The target was a bacterial protein containing a GIY-YIG domain, and the sequence used may represent just one domain of it. The site was a largely hydrophobic, helical surface bordered by charged residues and by a loop near the C-terminus. All structures and binding outcomes described here came from computation, not from measurement.

Target sequence: MDTEFLLHVASLRPKLDALLAMEPVKPSLLPKQMPKAGVYLLSEGNEYLYVGRSNNIRGRIGRHSRPGATHRMAAFAFRIARQVTGRLDASYKTGEGTRDALAREPEFARAFVEAKARVREMDLRYVEEADPVRQALLEVYVALAVKAKHNDFDNH

Starting design, a 66-residue minibinder: SDRDRDRDRRLRELKELVEEAFLEEFKDTGISRKAVRKLVKGFVKELMKQEGGDESRDDEDEDEDR

Predicted complex (target, then binder):
Amino acid sequence: MDTEFLLHVASLRPKLDALLAMEPVKPSLLPKQMPKAGVYLLSEGNEYLYVGRSNNIRGRIGRHSRPGATHRMAAFAFRIARQVTGRLDASYKTGEGTRDALAREPEFARAFVEAKARVREMDLRYVEEADPVRQALLEVYVALAVKAKHNDFDNH
Amino acid sequence: SDRDRDRDRRLRELKELVEEAFLEEFKDTGISRKAVRKLVKGFVKELMKQEGGDESRDDEDEDEDR
Repeated sequence: MDTEFLLHVASLRPKLDALLAMEPVKPSLLPKQMPKAGVYLLSEGNEYLYVGRSNNIRGRIGRHSRPGATHRMAAFAFRIARQVTGRLDASYKTGEGTRDALAREPEFARAFVEAKARVREMDLRYVEEADPVRQALLEVYVALAVKAKHNDFDNH
Repeated sequence: SDRDRDRDRRLRELKELVEEAFLEEFKDTGISRKAVRKLVKGFVKELMKQEGGDESRDDEDEDEDR
């Protein structure tokens, strides 16, 4: 086994522990000082919902939840709105034209606005990781470790 | 080409190493082996985009609604 790879894997658990140990913040009230690049986790109560990565976490969180964000920017909120409205068909997952049409339907558009507002008040945790390979690896590791519901683990 | 073959070999080896490590790490957690393999495949796909001279990142766009 590659020694360099083992060092990357060994670094994953401390980063996970740091992420889970931080006092959560709200997307609507981000602190002045936060890491620029890394992995982030969105949760509500005791449910871990979504794990992502970015080289600009502050900007990425804004794109997930800003009131005017499109379905391309606020992918997580769009998925929430699909679940709340029962729009679970596979074509809504991948069809860009279908998703554009769905975003314009009045009832769905209201659910999408509400989903973005909901994301703004979720619990946000993050941890710094600037290396592109480690950042991608850490995202997967965290998503598996917390069994995030919206990262498409064996959900029924 | 030789470059493509070397890249593909390196990515397969990396995929196998990550899968082996993560399958062991999560074996007693209730997460299925299928779920681990699926997410590791996504990780490898991400690396293939970077190695292929990625031309676009949708989230780098500053076109945010104000």

In the starting model, the binder's first helix laid Leu14, Leu17 and Val18 against target Phe5, while its Phe22, Glu25 and Phe26 gathered around target Tyr141. Binder Thr29 and Ile31, in the connecting loop, met target Lys147. From the second helix, Val36, Leu39 and Phe43 covered a stretch running from target Ala136 to Leu144, and an acidic tail followed. Each candidate was compared with the reference, meaning the best design up to that point.

## Candidate 1: D59A

D59A was predicted to be tolerated, scoring about the same as the starting design. Asp59, in the binder's tail, had only grazed target Arg60, and alanine found no lasting partner. Although the binder settled somewhat differently, that marginal contact seemed to be worth little. The starting design remained the reference.

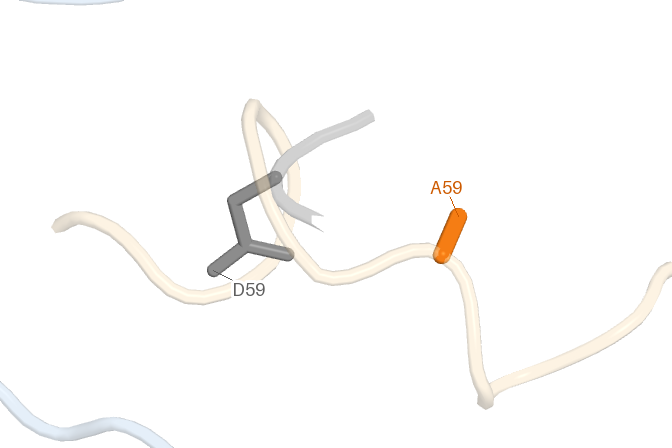
D59A with the old binder superposed on the new pose, the old side chain gray and the new one orange; target residues, blue in these close-ups, were too distant to draw. Here and below, any dashes link polar atoms that lie close in one sampled model; a bond that most other predictions lack is treated as absent in the text.

## Candidate 2: F26I

The predicted effect of F26I was strongly negative. Phe26, on the binder's first helix, had rested against target Tyr141, Leu144 and Ala145, and with isoleucine there the binder could no longer be placed reliably. Isoleucine is hydrophobic but shorter and branched near the backbone, so the patch probably needed the reach and flat face of a ring. Phe26 was kept.

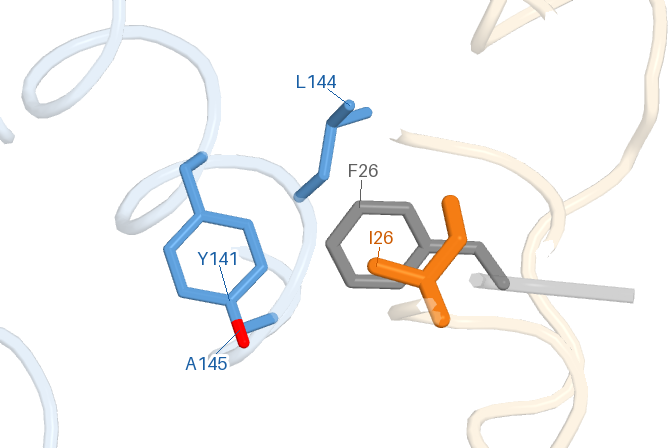
F26I with target Tyr141, Leu144 and Ala145.

## Candidate 3: E64A

E64A left the score essentially unchanged. Glu64 in the binder's tail had formed a salt bridge with target Arg63, whereas alanine lay against target Arg72 in an altered pose. Exposed ion pairs on flexible segments often contribute little, because water competes for both charges. The substitution was not adopted.

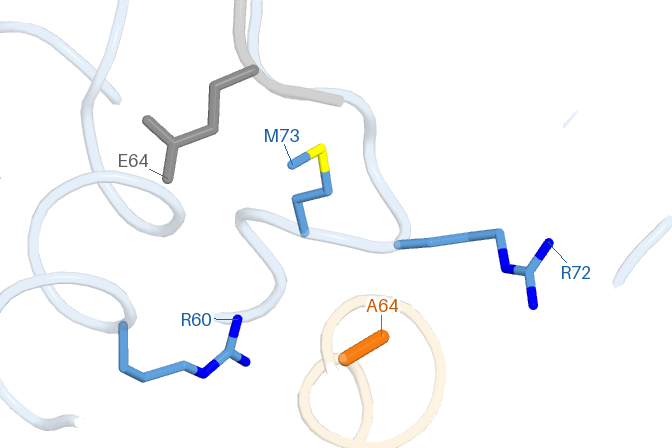
E64A with target Arg60, Arg72 and Met73, the old binder superposed on the new pose.

## Candidate 4: Q50I

Q50I was predicted to be advantageous. Gln50, on the binder's second helix, had made only glancing contact with target Arg53. Isoleucine instead sat against target Pro132, and as the binder adjusted, its Leu47 reached target Val133. Proline's ring offers a nonpolar surface, so replacing a polar amide with a compact hydrocarbon plausibly extended the hydrophobic interface. This candidate became the reference.

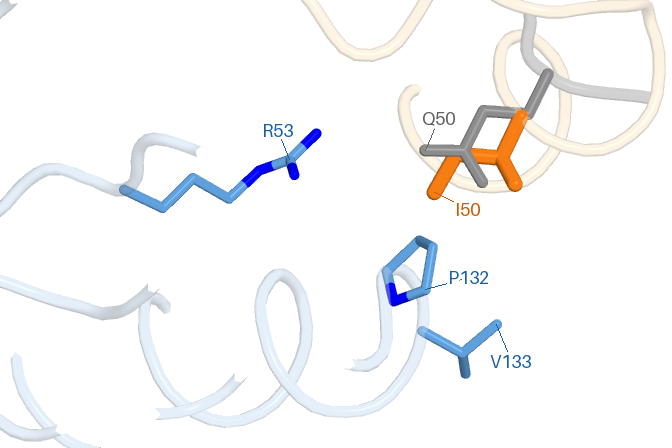
Q50I with target Arg53, Pro132 and Val133.

## Candidate 5: V18F

Built on the Q50I reference, V18F was inferior by the score. Phenylalanine on the binder's first helix touched the same target residues as valine had, Phe5 and Leu137. Binder Ala21 also gained contact with target Phe5, and binder Phe43 with target Val133. These additions did not explain the decline, though the ring may have been too bulky for a space that valine already filled. Val18 stayed.

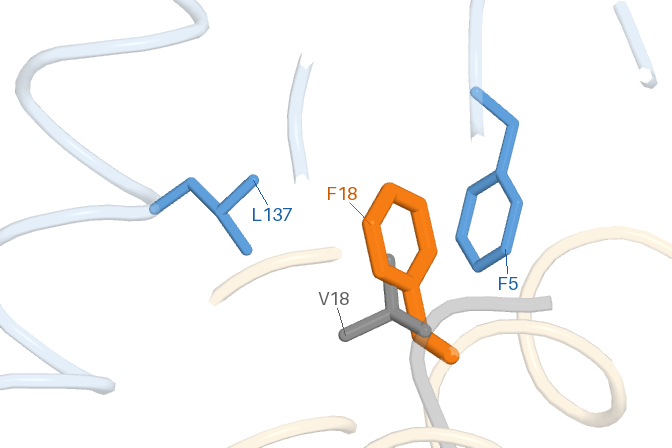
V18F with target Phe5 and Leu137.

## Candidate 6: F26R

F26R was predicted to be severely damaging. The binder's aromatic contact with target Tyr141, Leu144 and Ala145 gave way to a model with no dependable binding arrangement. Arginine has ample length, but it would bring a charge onto a nonpolar patch. Together with F26I, this suggested that neither length nor hydrophobicity alone could replace the phenyl ring, which was retained.

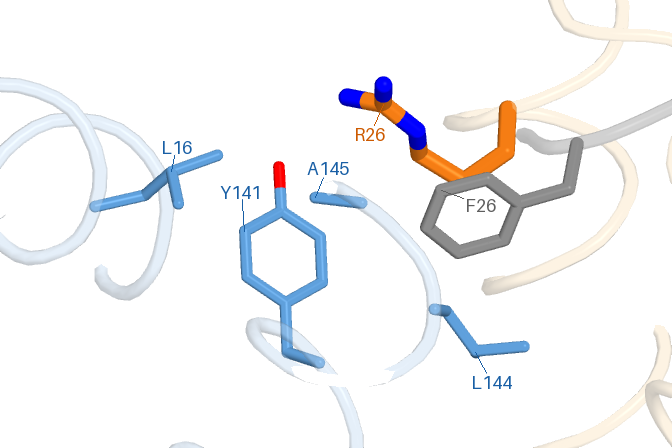
F26R with target Leu16, Tyr141, Leu144 and Ala145.

## Candidate 7: K34Q

The predicted effect of K34Q was neutral. Lys34, on the binder's second helix, had just brushed target Asp154, and glutamine made no persistent contact. Opposite charges lying near each other had evidently not amounted to a useful interaction. The reference was unchanged.

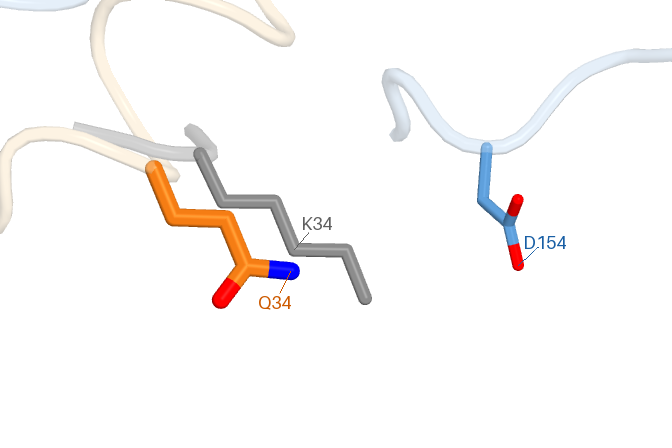
K34Q with target Asp154.

## Candidate 8: E25Y

E25Y was far inferior by the score. Glu25, on the binder's first helix, had both leaned against target Tyr141 and hydrogen-bonded to it, and with tyrosine the position of the binder became uncertain. A carboxylate is a good acceptor for a tyrosine hydroxyl. The larger, uncharged replacement probably could not reproduce that geometry and may have crowded its neighbors. Glu25 was preserved.

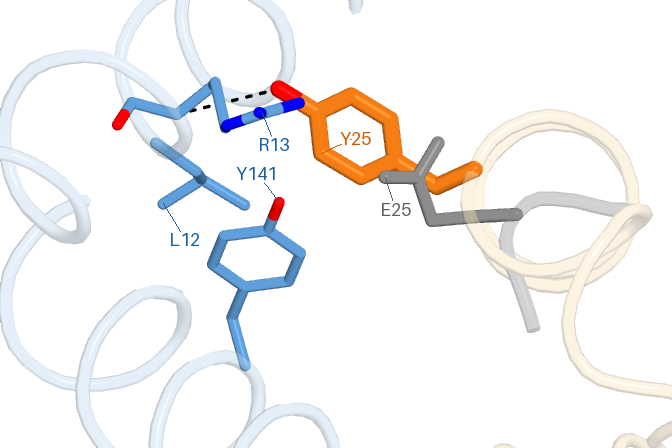
E25Y with target Leu12, Arg13 and Tyr141.

## Candidate 9: S56T

With S56T, the score hardly moved. Neither serine nor threonine at this position in the binder's tail engaged the target consistently, so the added methyl group had no apparent surface to cover. The substitution was not carried forward.

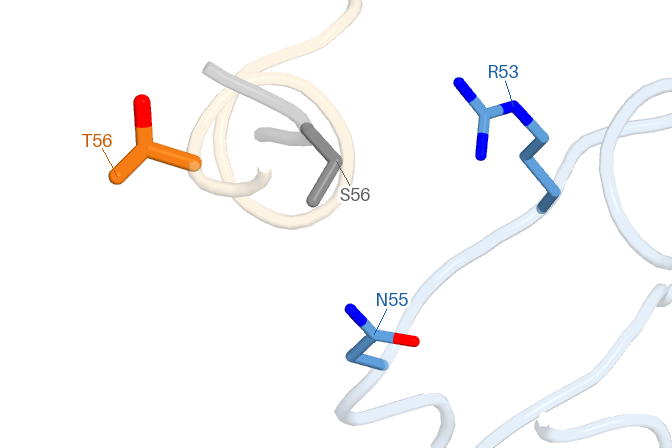
S56T with target Arg53 and Asn55.

## Candidate 10: L14Y

L14Y was predicted to be tolerated, with no clear gain. Leu14, on the binder's first helix, had contacted target Phe5. Tyrosine kept that contact, reached target Val133 and formed a hydrogen bond to target His8. There was evidently room for a ring here, but the extra interactions brought no net benefit, perhaps because an exposed hydrogen bond largely replaces one to water. Leu14 remained.

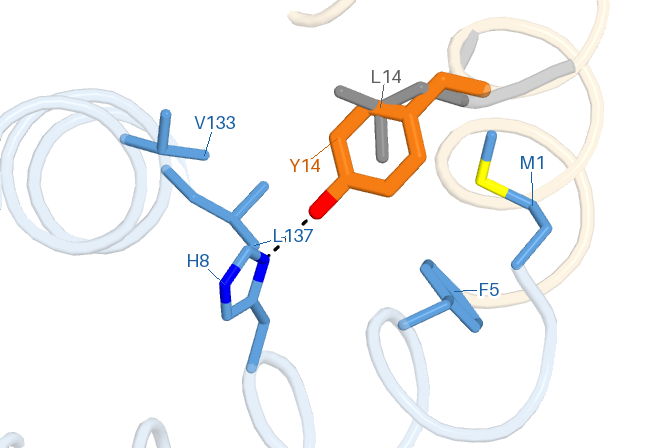
L14Y with target Met1, Phe5, His8, Val133 and Leu137.

## Candidate 11: D58S

D58S scored level with the reference. Asp58 in the binder's tail had lain against target Ser54, and serine lost that contact as the binder moved. Like the earlier tail substitutions, this one suggested that contacts in the region were incidental. It was set aside.

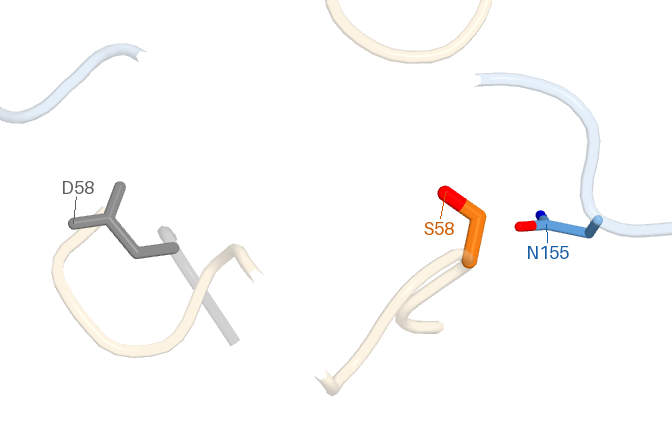
D58S with target Asn155, the old binder superposed on the new pose.

## Candidate 12: K34A

K34A had no appreciable predicted effect. Trimming binder Lys34 to a methyl group removed its faint contact with target Asp154, while binder Asp65 picked up a contact with target Lys93. As with glutamine, the lysine appeared dispensable, but its removal offered nothing and the reference stood.

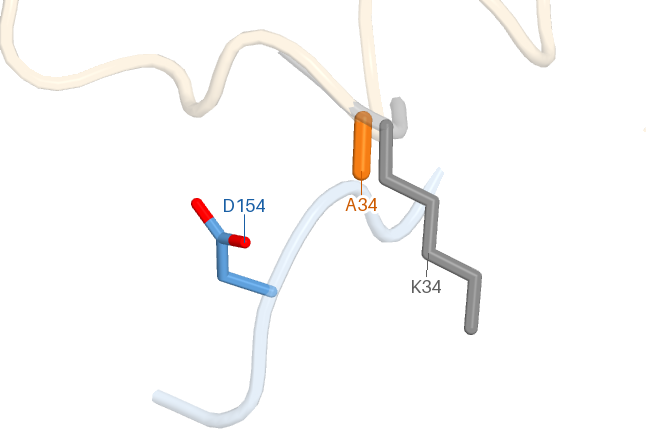
K34A with target Asp154.

## Candidate 13: L39I

L39I was neither superior nor inferior by the score. In the reference, Leu39 on the binder's second helix touched target Leu144 and Phe153, whereas isoleucine touched Val140 and Leu144. As the binder repositioned, its Thr29 and Ile31 reached target Ala148 and its Phe43 reached target Val140, but Thr29 lost its backbone hydrogen bond to target Lys147. An isomer of the same size seemed simply to trade one set of contacts for another, and it was not retained.

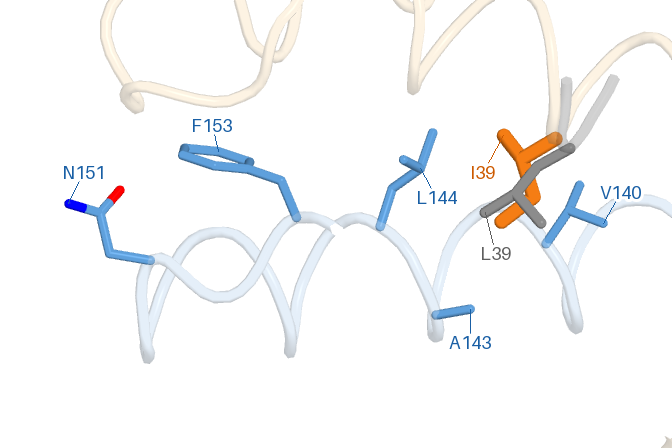
L39I with target Val140, Ala143, Leu144, Asn151 and Phe153.

## Candidate 14: K34R

K34R was predicted to be tolerated, without improving on the reference. Arginine preserved the positive charge, yet did not turn binder Lys34's fleeting approach to target Asp154 into a stable interaction. With glutamine, alanine and arginine all equivalent, this position appeared to lie outside the working interface. Lysine was left in place.

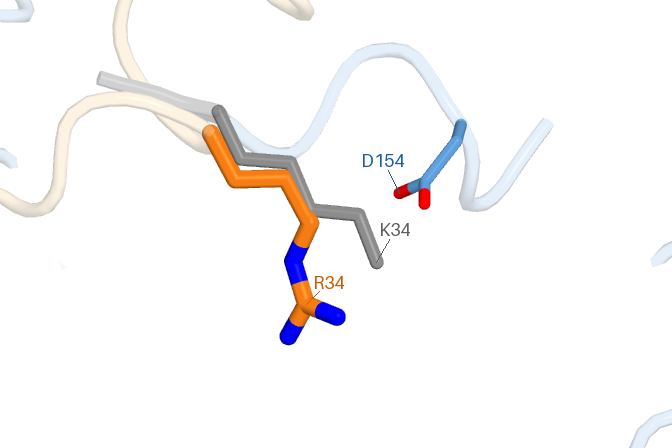
K34R with target Asp154.

## Candidate 15: I50F

The predicted effect of I50F was negative. Phenylalanine still met target Pro132, as binder Ile50 had, but the binder moved and its Asp65 formed a salt bridge with target Arg63. The contacts alone did not account for the loss. Since isoleucine had outperformed both glutamine and phenylalanine, this spot probably suited a nonpolar side chain of moderate size. Ile50 was kept.

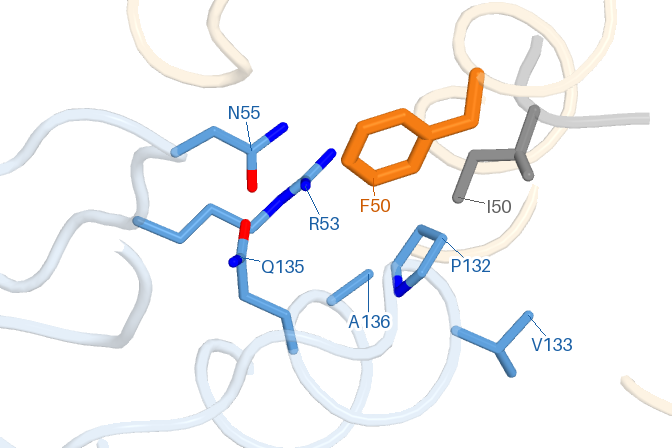
I50F with target Arg53, Asn55, Pro132, Val133, Gln135 and Ala136.

## Candidate 16: L39F

L39F was superior by the score. Where binder Leu39 had touched target Leu144 and Phe153, phenylalanine spread across Val140, Ala143, Leu144 and Asn151. The pose adjusted, and contact with target Val140 passed from binder Phe22 to binder Phe43. Because isoleucine had made no difference, the gain likely came from a larger, flatter side chain filling the space between the target's helix and its C-terminal loop. The design carrying Q50I/L39F became the reference.

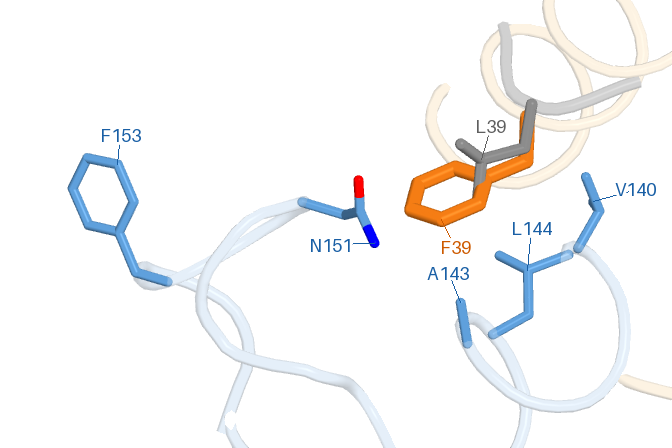
L39F with target Val140, Ala143, Leu144, Asn151 and Phe153.

## Candidate 17: L47V

For L47V, the predicted effect was positive. Leu47, on the binder's second helix, had rested on target Val133, and the shorter valine only skimmed it in a changed pose. Less contact was no obvious explanation for a better result. One possibility was that the smaller side chain let the helix seat more comfortably, with neighboring Phe43 and Ile50 covering the target. L47V joined Q50I/L39F in the reference.

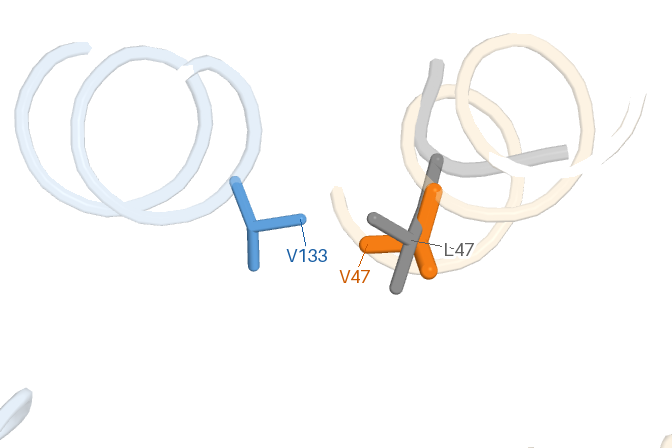
L47V with target Val133.

## Candidate 18: D63L

D63L made no real difference to the score. Neither aspartate nor leucine at this position in the binder's tail held a contact with the target. The binder moved and its Lys38 gained a salt bridge with target Asp152, without net benefit. A hydrophobic side chain apparently had nothing to offer without a surface to meet, and the substitution was dropped.

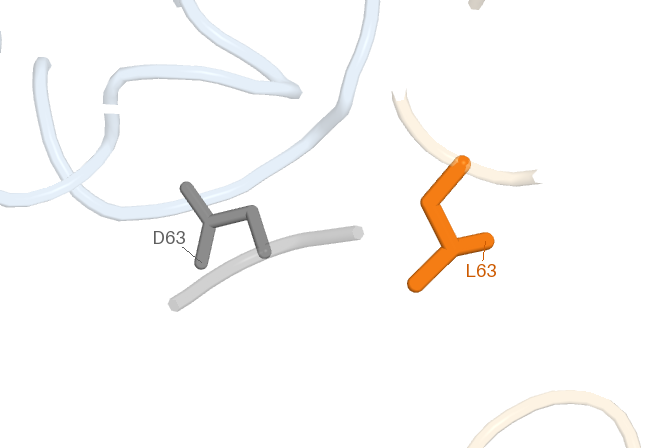
D63L with the old binder superposed on the new pose and no target residue near enough to draw.

## The final design

The best design overall carried L39F/L47V/Q50I, all on the second helix. It was far superior to the starting design by the score, and its interface was predicted with confidence.

Final sequence: SDRDRDRDRRLRELKELVEEAFLEEFKDTGISRKAVRKFVKGFVKEVMKIEGGDESRDDEDEDEDR

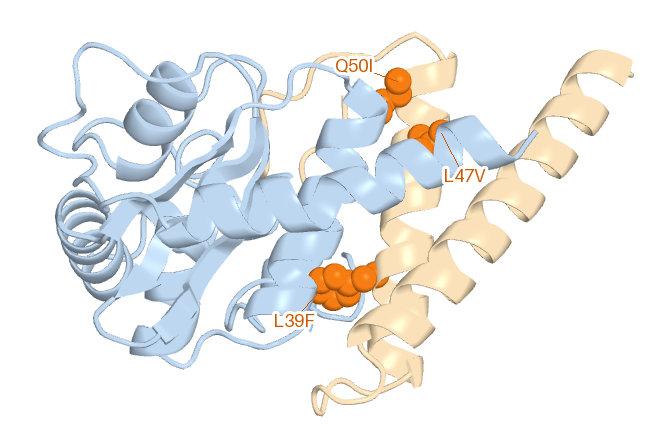
The whole final complex, with the target pale blue, the binder pale orange and the side chains that differ from the start as orange spheres.

## What the predictions favor

The predictions favored a continuous hydrophobic face over the target helix running from Pro132 to Ala145. On the binder's first helix, the most sensitive positions tested were Phe26, whose ring covered target Tyr141, Leu144 and Ala145, and Glu25, which hydrogen-bonded to target Tyr141 and, in the final model, formed a salt bridge with target Arg13. Valine was preferred to phenylalanine at binder position 18, against target Leu137, while position 14 accepted leucine or tyrosine beside target Phe5.

On the second helix, the predictions favored graded sizes: phenylalanine at position 39 between target Val140, Leu144 and Phe153, a small valine at 47, and isoleucine at 50 against target Pro132 and Val133. Binder Phe22 and Phe43 flanked target Leu137 in the final model, binder Thr29 and Ile31 met target Lys147, and binder Lys38 and Glu46 paired with target Asp154 and Arg53. These positions were never varied, so their importance was inferred from contacts alone.

The predictions argued against replacing the ring at binder position 26 with a branched or charged side chain, exchanging Glu25 for tyrosine, or placing phenylalanine at 18 or 50. Substitutions at binder Lys34 and in the acidic tail brought no benefit. Added contacts were an unreliable guide to predicted binding, which seemed to depend more on matching each side chain's size and chemistry to the space available.